FabZ minibinder: sequence changes and their effects at the interface

The binder covers a mostly greasy patch of its target, made from helix and strand residues with loops along the edge. The target is FabZ, a 3-hydroxyacyl-[acyl-carrier-protein] dehydratase from the PVC group of bacteria, an enzyme of fatty acid synthesis. Every structure and binding outcome on this page was computed, not measured, so an experiment could disagree with any of them.

Target sequence: MRKEIDALLKNFVSDGDAASAELAFPAGFSGFQGHFPEQPVLPGVCQLTLAMVMADRMCGKRMKMGAATNAKFVAMVVPDQPLEIKCTLADGTLSASLTSKGERVGQFKLKVEHA
Starting binder sequence: MNIKDIDPDSPKELIDEYHGLRLYKSLKYKNIFFMMLPEGDKEVSLAIFNIKSQKKAIKLFIKSVNALFGI

Backbone model:
Amino acid sequence: MRKEIDALLKNFVSDGDAASAELAFPAGFSGFQGHFPEQPVLPGVCQLTLAMVMADRMCGKRMKMGAATNAKFVAMVVPDQPLEIKCTLADGTLSASLTSKGERVGQFKLKVEHA
Amino acid sequence: MNIKDIDPDSPKELIDEYHGLRLYKSLKYKNIFFMMLPEGDKEVSLAIFNIKSQKKAIKLFIKSVNALFGI
């Protein structure tokens, strides 16, 4: 799943402590499987996994998630919806904000650890 | 059945726990499982699975958690 998400990222920029990227989840994305085929909605766990892909890019290697806190999923994400993710990494905590056309979609914090 | 009409706080049975995440089988909805993240006294819904097989639901749950945690 992480490799599949990584391939969707566009316009990734990072200064090491802060990063952003753009993406859209196509209808064929594996995260839609086993759900509601007539009503495909991206699971919140896929938003958290997207944030871990950003951490992998920011750190230059595969990172382990330690814990997730303050997870808020504000809006449903459908296939082909344009998304922007913004992350900050400080003291092993990744803070992530997901938006679509400037509107809030989700916000959460992840502990990021070396493998 | 519409995913927006499914209440993850409805009666449910704990099936599995893996890396602090929980998989529940719904007692209200047929073929529905909830993947939940505990946060203090609350739980946050991370996924709603519409799957007939409990074994397949457990497999999808473990695969999703492994991907998230980087294992």

On the target's side, the helix residues Val45, Leu48 and Thr49 lay beside the strand residues Met65, Thr69, Asn70, Ala71 and Phe73. Loop residues His35, Phe36, Gln39 and Val41 formed one edge, and the target's first residues, Met1 and Arg2, formed another. The binder met this patch with its first loop, its third and fourth strands and its C-terminal helix. Leu46, in the fourth strand, sat near the middle against the target's Val45, Leu48 and Phe73. Each candidate below changed the best design so far, called the incumbent, and at first that was the starting design.

The first candidate put leucine in place of Lys4 and phenylalanine in place of Val44. Lys4, in the first loop, lay against the target's Met76, while Val44, in the fourth strand, lay against Phe73. Affinity for the target was predicted to decrease relative to the incumbent, which stayed in place. Leu4 still met Met76, but Phe44 lost Phe73 and only grazed Ala71. The larger aromatic ring may have fitted poorly there, though the two changes were not separated.

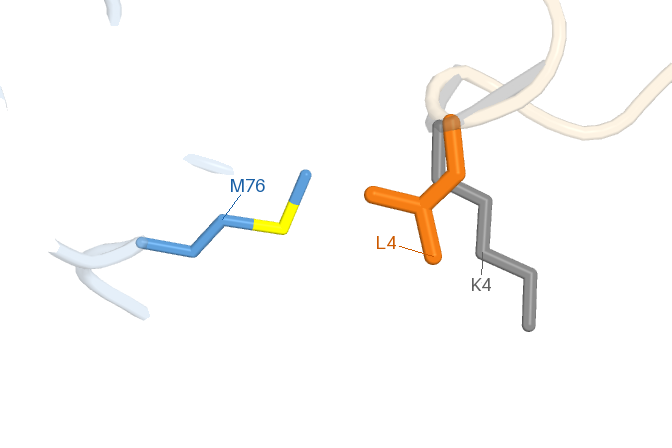
Leucine (orange) in place of the binder's Lys4 (gray), with the target's Met76 in blue. In every panel, a dashed line is a polar contact in that particular model; only those that persist from model to model count as bonds in the text.

The next candidate carried arginine in place of Lys4, again beside Met76, and valine in place of Ile32, a third-strand residue resting on the target's Phe36. In predicted binding it roughly matched the incumbent, and it was not carried forward. Arg4 kept the contact with Met76, and Val32 kept a light touch on Phe36. Both changes preserved the general character of the side chain, positive in one case and greasy in the other, which probably explains the small effect.

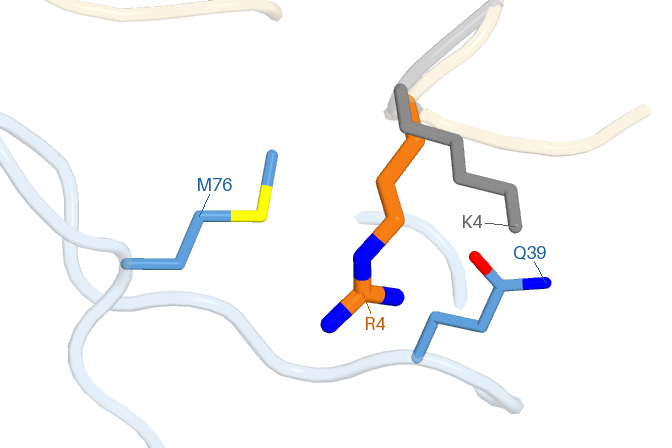
Arginine in place of the binder's Lys4, shown with the target's Gln39 and Met76.

Glycine then took the place of Asn50, and tyrosine the place of Ala67. Asn50, in the fourth strand, paired backbone to backbone with the target's Gly34 and touched Phe36. Ala67, in the helix, sat on the target's Met1 and made a backbone hydrogen bond to Arg2. Predicted binding affinity turned out lower, so the starting design remained the incumbent. Gly50 kept the pairing but lost Phe36, Tyr67 kept both of the alanine's contacts, and the binder's Ile3 gained a backbone hydrogen bond to Gln39. Losing the side chain over Phe36 is a plausible cost, but the tyrosine could equally be to blame.

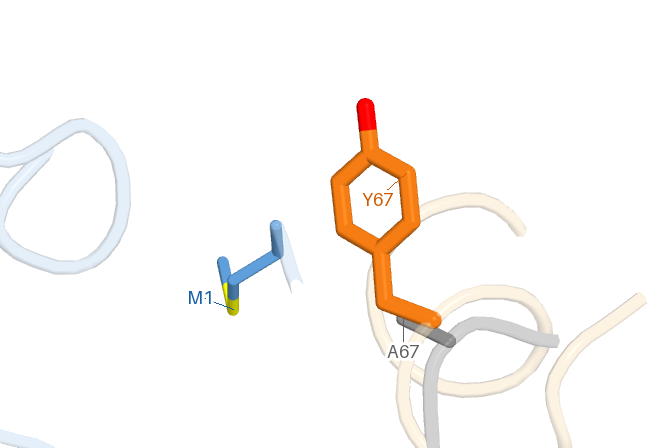
Tyrosine in place of the binder's Ala67, shown with the target's Met1.

A single change followed, serine in place of Leu60, a helix residue that only brushed the target's Gln33. Affinity was predicted to be about maintained relative to the incumbent, which was kept. Ser60 made no lasting contact with the target. With so little contact to lose, a small effect is unsurprising.

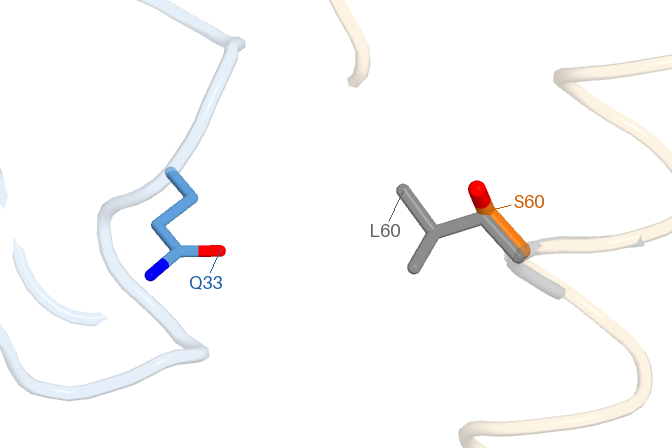
Serine in place of the binder's Leu60, shown with the target's Gln33.

Another pair placed glutamine at Lys4 and aspartate at Leu46. Lys4 touched Met76. Leu46 paired through its backbone with the target's Gly44 and Val45, and its side chain covered Val45, Leu48 and Phe73. By prediction this candidate underperformed the incumbent by a wide margin and was dropped. Gln4 held no stable contact. Asp46 made side-chain hydrogen bonds to the backbone of Gly44 and Val45, but it lost Leu48, Phe73 and the backbone pairing with Val45. The binder's Leu37 moved onto Leu48 and Phe73 and its Ala47 onto Pro43, while Glu39 and Ala67 each lost a hydrogen bond to the target. A negative charge in a greasy pocket is the likeliest problem, although the glutamine came with it.

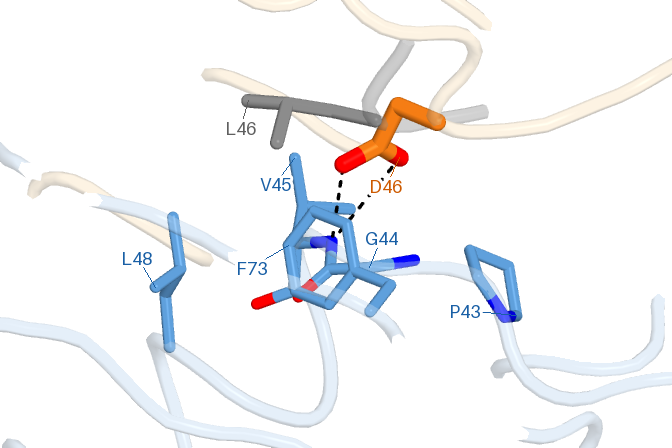
Aspartate in place of the binder's Leu46, shown with the target's Pro43, Gly44, Val45, Leu48 and Phe73.

Tryptophan in place of Leu46 was tried alone, at the same central spot over Val45, Leu48 and Phe73. Predicted binding affinity turned out lower, and the incumbent stood. Trp46 kept all of the leucine's contacts and added the target's Ala68. Elsewhere, Glu39 lost Thr69 and its hydrogen bond to the backbone of Asn70, and Val44 lost Phe73. The side chain was probably too large and disturbed its neighbors.

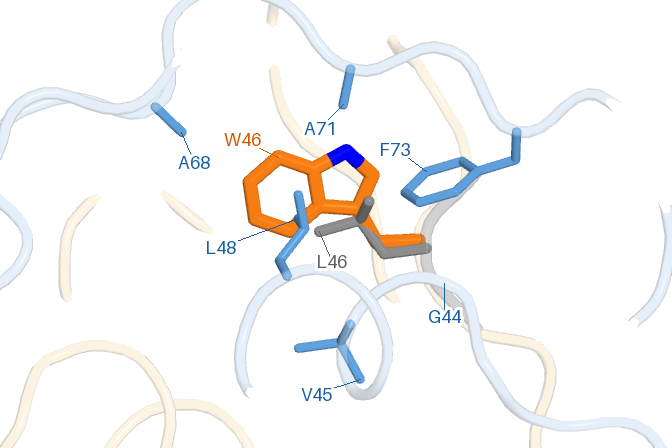
Tryptophan in place of the binder's Leu46, shown with the target's Val45, Leu48, Ala68 and Phe73.

The following candidate had methionine in place of Leu46 and aspartate in place of Asn50, the residue paired with Gly34 and resting on Phe36. Affinity for the target was predicted to decrease against the incumbent, which was retained. Both new residues kept the listed contacts of the old ones. The binder's Met1 lost its backbone hydrogen bond to Gln39, and Leu68 lost Thr49. The contacts at the changed positions do not explain the drop, and neither change was tested alone.

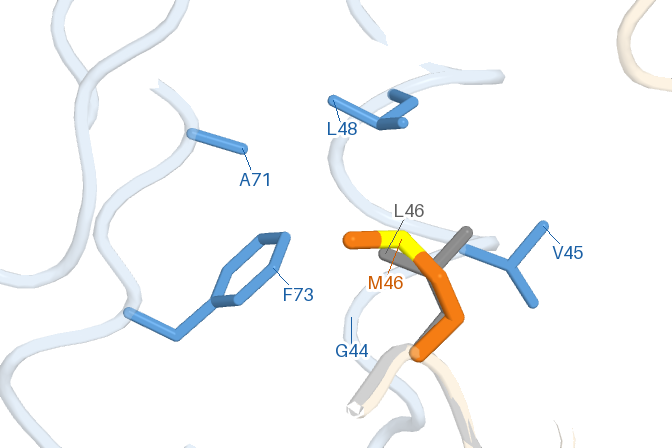
Methionine in place of the binder's Leu46, shown with the target's Gly44, Val45, Leu48 and Phe73.

Leucine in place of Phe49 and methionine in place of Asn50 came next. Phe49, in the fourth strand, leaned on the target's His35, and Asn50 held Gly34 and Phe36. The candidate was predicted to perform about as well as the incumbent and did not replace it. Leu49 touched Gly34 and His35 only lightly, Met50 kept both of the asparagine's contacts, and the binder's Ser64 came to rest on Val45. Met50's hold on Phe36 fits a result without a clear loss.

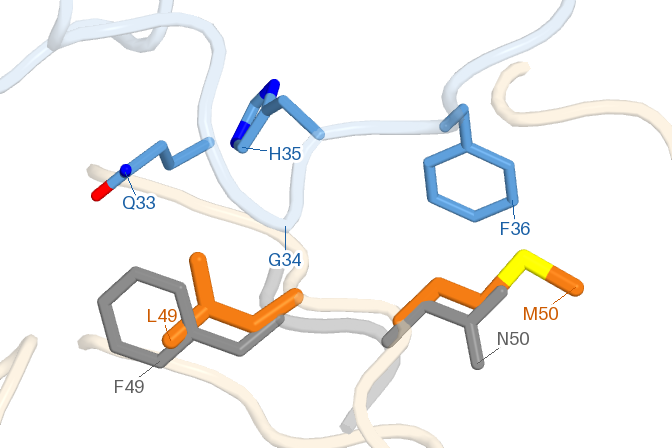
Methionine in place of the binder's Asn50 and leucine in place of Phe49, shown with the target's Gln33, Gly34, His35 and Phe36.

Tryptophan was then placed at Glu39 and tyrosine at Ala67. Glu39, in the third strand, touched Thr69 and Asn70, and its side chain hydrogen-bonded to the backbone of Asn70 and Ala71. Ala67 held Met1 and Arg2 as before. Predicted binding affinity came out far lower, and the incumbent was unchanged. Trp39 still touched Thr69 and Asn70 but had a single hydrogen bond, to the backbone of Thr69. Tyr67 reached the target's Met1, Ile5, Phe29 and Thr49 but lost the bond to Arg2. Two bulky aromatics together may have been too much for the interface, and which one cost more is unknown.

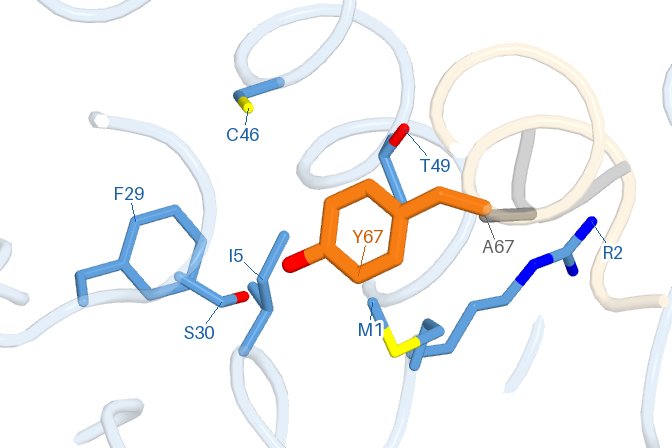
Tyrosine in place of the binder's Ala67, shown with the target's Met1, Arg2, Ile5, Phe29 and Thr49.

Isoleucine in place of Glu39 was combined with histidine in place of Asn50. The glutamate again held Thr69, Asn70 and Ala71, and the asparagine Gly34 and Phe36. Affinity was predicted to increase relative to the incumbent, and this candidate became the new one. Ile39 gave up the glutamate's hydrogen bonds and lay against Thr69, Asn70 and Ala71. His50 kept the pairing with Gly34 and the contact with Phe36, and Ser64 gained Val45. Replacing a buried charge with a compact greasy side chain may have helped, but the histidine shares any credit.

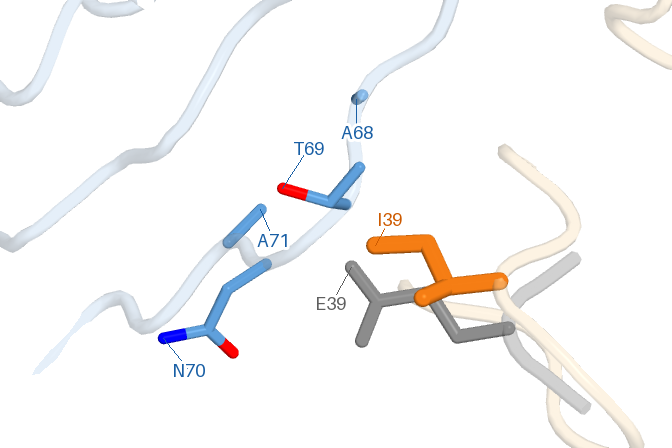
Isoleucine in place of the binder's Glu39, shown with the target's Ala68, Thr69, Asn70 and Ala71.

On that background, histidine was put in place of Ser64, a helix residue touching the target's Val45. By prediction the candidate outperformed the incumbent and took its place. His64 kept Val45 and added Met1, while Ile51 lost Gly34 and Leu68 lost Val45. The larger side chain's extra contact is the likely source of the gain, and no other change was involved.

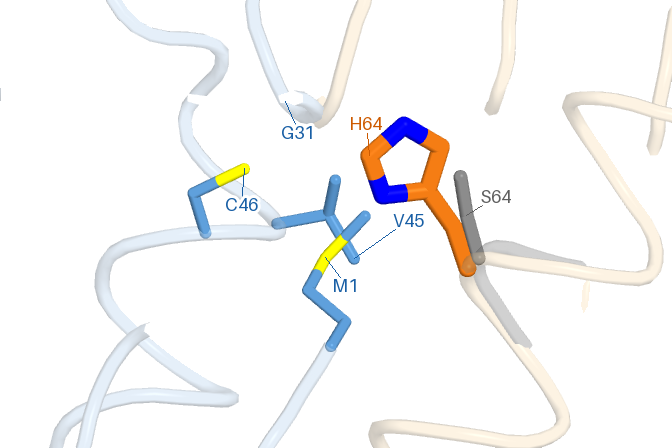
Histidine in place of the binder's Ser64, shown with the target's Met1, Gly31, Val45 and Cys46.

Alanine then replaced Leu46, which still covered Val45, Leu48 and Phe73. Predicted binding affinity was about unchanged, and the incumbent was kept. Ala46 held the backbone pairing and Val45 but lost Leu48 and Phe73, and Val44 also left Phe73. The binder's Leu37 took up contacts with Leu48 and Ala68, which may have made up for the missing bulk.

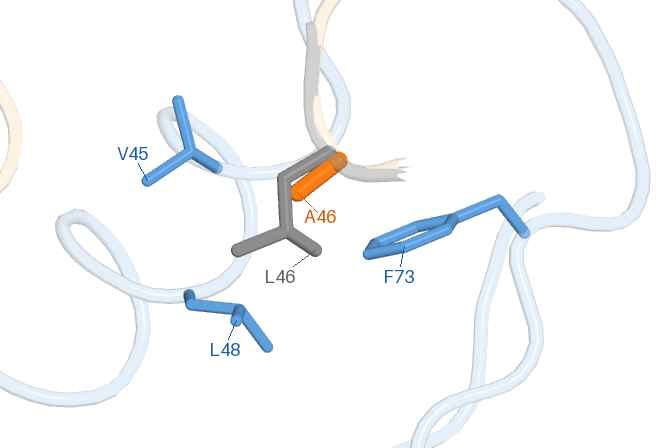
Alanine in place of the binder's Leu46, shown with the target's Val45, Leu48 and Phe73.

The candidate after it had leucine in place of Met35 and tryptophan in place of Leu68. Met35, in the third strand, lay on Val45. Leu68, in the helix, touched Leu48 and Met65 and made a backbone hydrogen bond to Arg2. Affinity was predicted to be roughly maintained, so the incumbent did not change. Leu35 had only a slight touch on Val45, whereas Trp68 kept the leucine's contacts and added Val45 and Ala68. His64 also reached Gly31, and Phe69 paired with the backbone of Met65. The wider reach of Trp68 may have offset the weaker hold at position 35.

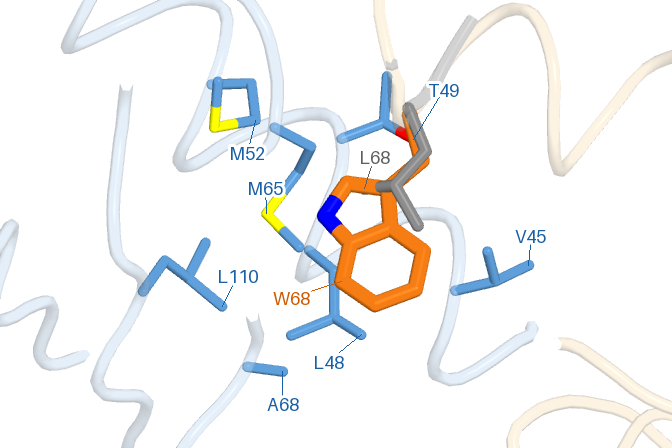
Tryptophan in place of the binder's Leu68, shown with the target's Val45, Leu48, Met65 and Ala68.

Leucine in place of Ile3 was paired with arginine in place of Lys63. Ile3, in the first loop, covered the target's Phe36, Val41 and Met76, and Lys63, in the helix, lightly touched Met1, Ser30 and Gln33. This candidate was predicted to match the incumbent approximately and was set aside. Leu3 kept its predecessor's contacts and added His35, Arg63 hydrogen-bonded to Gln33, and Leu68 paired with the backbone of Met65. Leucine and isoleucine are alike in size and greasiness, which fits the result at position 3; the new bond from Arg63 brought no clear benefit.

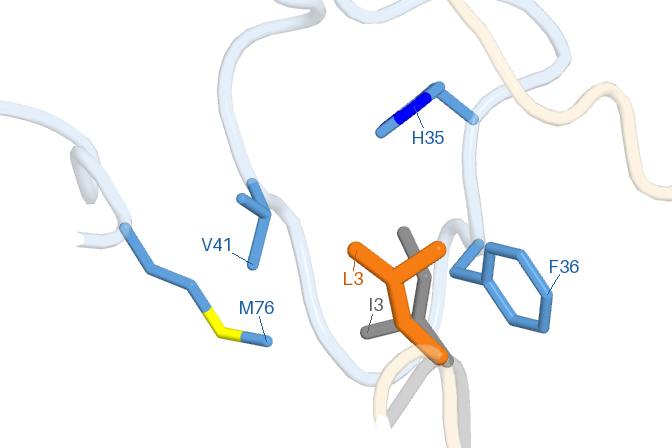
Leucine in place of the binder's Ile3, shown with the target's His35, Phe36, Val41 and Met76.

Isoleucine in place of Leu46 was joined by lysine in place of Phe69, a residue near the end of the helix that rested on the target's Met65. Predicted binding affinity turned out higher, and the candidate became the incumbent. Ile46 kept every contact of the leucine. Lys69 stayed on Met65, paired with its backbone, and made side-chain hydrogen bonds to the backbone of Met65 and Gly66. Leu37 gained Ala68 and Leu68 gained Val45, while Val44 lost Phe73. The lysine's polar contacts are the most visible difference, but the two changes were never separated.

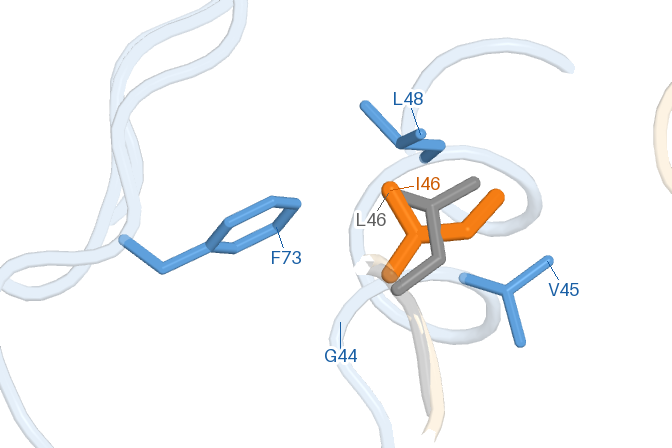
Isoleucine in place of the binder's Leu46, shown with the target's Gly44, Val45, Leu48 and Phe73.

Valine in place of Ala47 and leucine in place of Phe49 were tried on the new incumbent. Both old residues, in the fourth strand, made only light contacts, Ala47 with Pro43 and Val45, and Phe49 with Gly34 and His35. Affinity was predicted to decrease, and the candidate was rejected. Val47 sat more firmly on Pro43 and Val45, and Leu49 on Gly34. Ile3 and Leu68 also gained contacts, but Met35 lost Val45, Ile39 lost Ala68, and Lys69 lost its backbone pairing with Met65. The added bulk at position 47 may have shifted these neighbors.

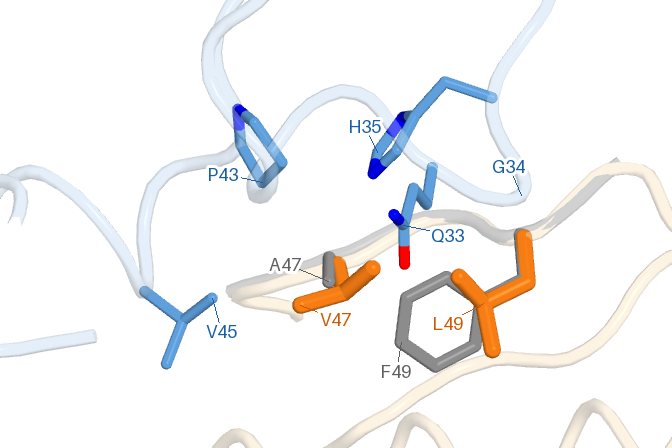
Valine in place of the binder's Ala47 and leucine in place of Phe49, shown with the target's Gly34, His35, Pro43 and Val45.

Leucine in place of Ile3, which now touched Phe36 and Met76, was next combined with glycine in place of the lightly placed Ala47. The candidate was predicted to be about level with the incumbent, which was kept. Leu3 touched His35, Phe36, Val41 and Met76, Gly47 made faint contact with His35 and Pro43, and Phe49 settled on Gly34 and Pro43. Ala47 had little side chain to lose, which fits the small effect.

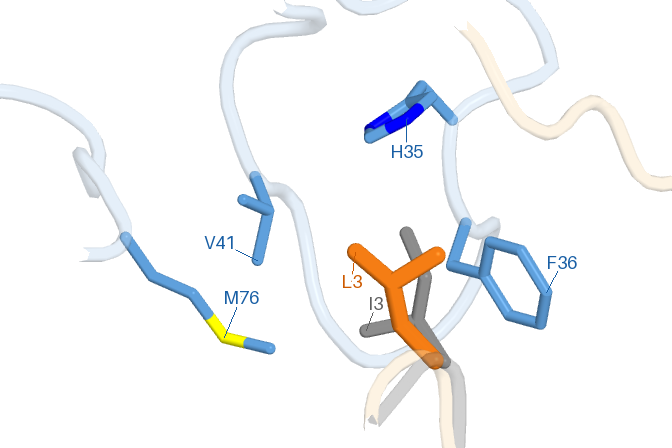
Leucine in place of the binder's Ile3, shown with the target's His35, Phe36, Val41 and Met76.

Threonine in place of Ile32, the residue on Phe36, came with arginine in place of Lys69, which was bonded to Met65 and Gly66. Predicted binding affinity was roughly unchanged, and the incumbent stood. Thr32 had no stable contact with the target, while Arg69 reproduced every contact of the lysine. Ile3 gained a backbone hydrogen bond to Gln39 and lost Met76. The contact with Phe36 at position 32 seems to have contributed little.

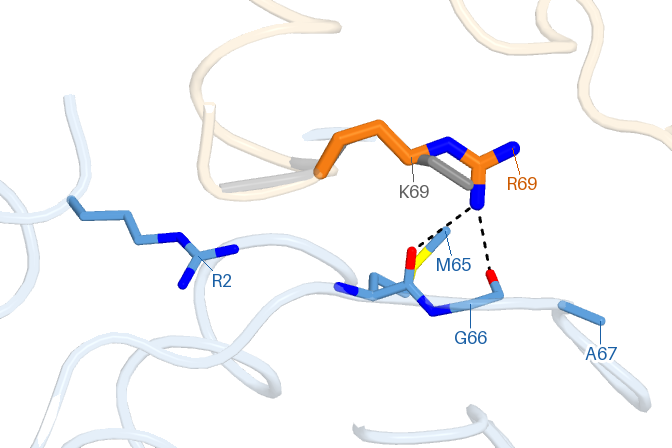
Arginine in place of the binder's Lys69, shown with the target's Arg2, Met65, Gly66 and Ala67.

Arginine in place of Lys69 was also tested alone, against the same Met65 and Gly66. Affinity was predicted to be about maintained, and the incumbent was not replaced. All of the lysine's contacts were kept, as expected for two long, positively charged side chains.

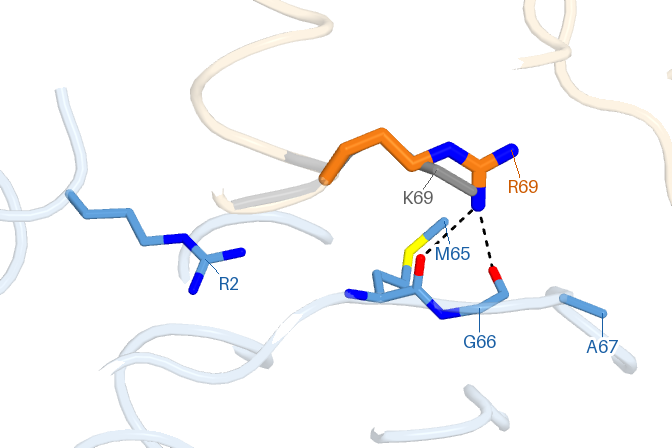
Arginine in place of the binder's Lys69 as a lone change, shown with the target's Arg2, Met65, Gly66 and Ala67.

The best design was therefore the incumbent with Ile39, Ile46, His50, His64 and Lys69, predicted to bind far better than the starting design.

Final binder sequence: MNIKDIDPDSPKELIDEYHGLRLYKSLKYKNIFFMMLPIGDKEVSIAIFHIKSQKKAIKLFIKHVNALKGI

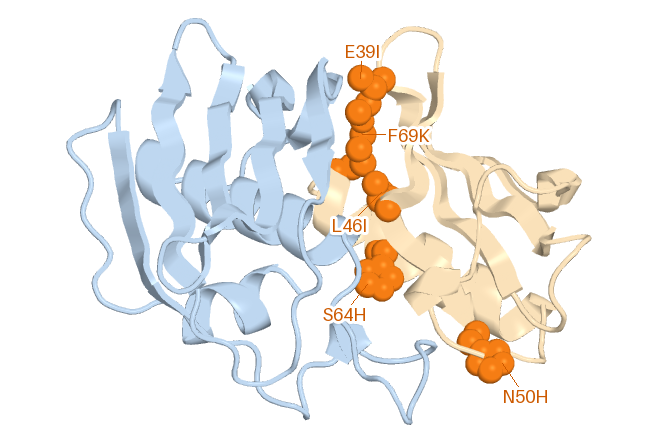
The whole final complex, with the target in pale blue, the binder in pale orange and the side chains that differ from the start as orange spheres.

Taken together, the predictions favored a binder that keeps a greasy center and places polar groups at selected points around it. Position 46, over Val45, Leu48 and Phe73, suited a mid-sized greasy side chain. Leucine and isoleucine served well there and alanine was tolerated, while tryptophan was too much and aspartate appeared in a very poor pair. At position 39, beside Thr69 to Ala71, isoleucine was part of a gain and tryptophan part of a large loss. Position 50, next to Phe36, accepted histidine or methionine, whereas glycine and aspartate appeared only in losing pairs.

In the helix, histidine at position 64 gave the clearest single gain, through Val45 and Met1. Position 69 favored a long positive side chain that could bond to the backbone of Met65 and Gly66, and lysine and arginine looked interchangeable. Position 67 was best left small, since tyrosine featured in two losing pairs, and valine at position 47 carried a similar warning. Positions 3, 32 and 60 tolerated the changes tried, so they offer room for other needs. The main things to avoid were a negative charge at the greasy center and large aromatics where the fit is already close.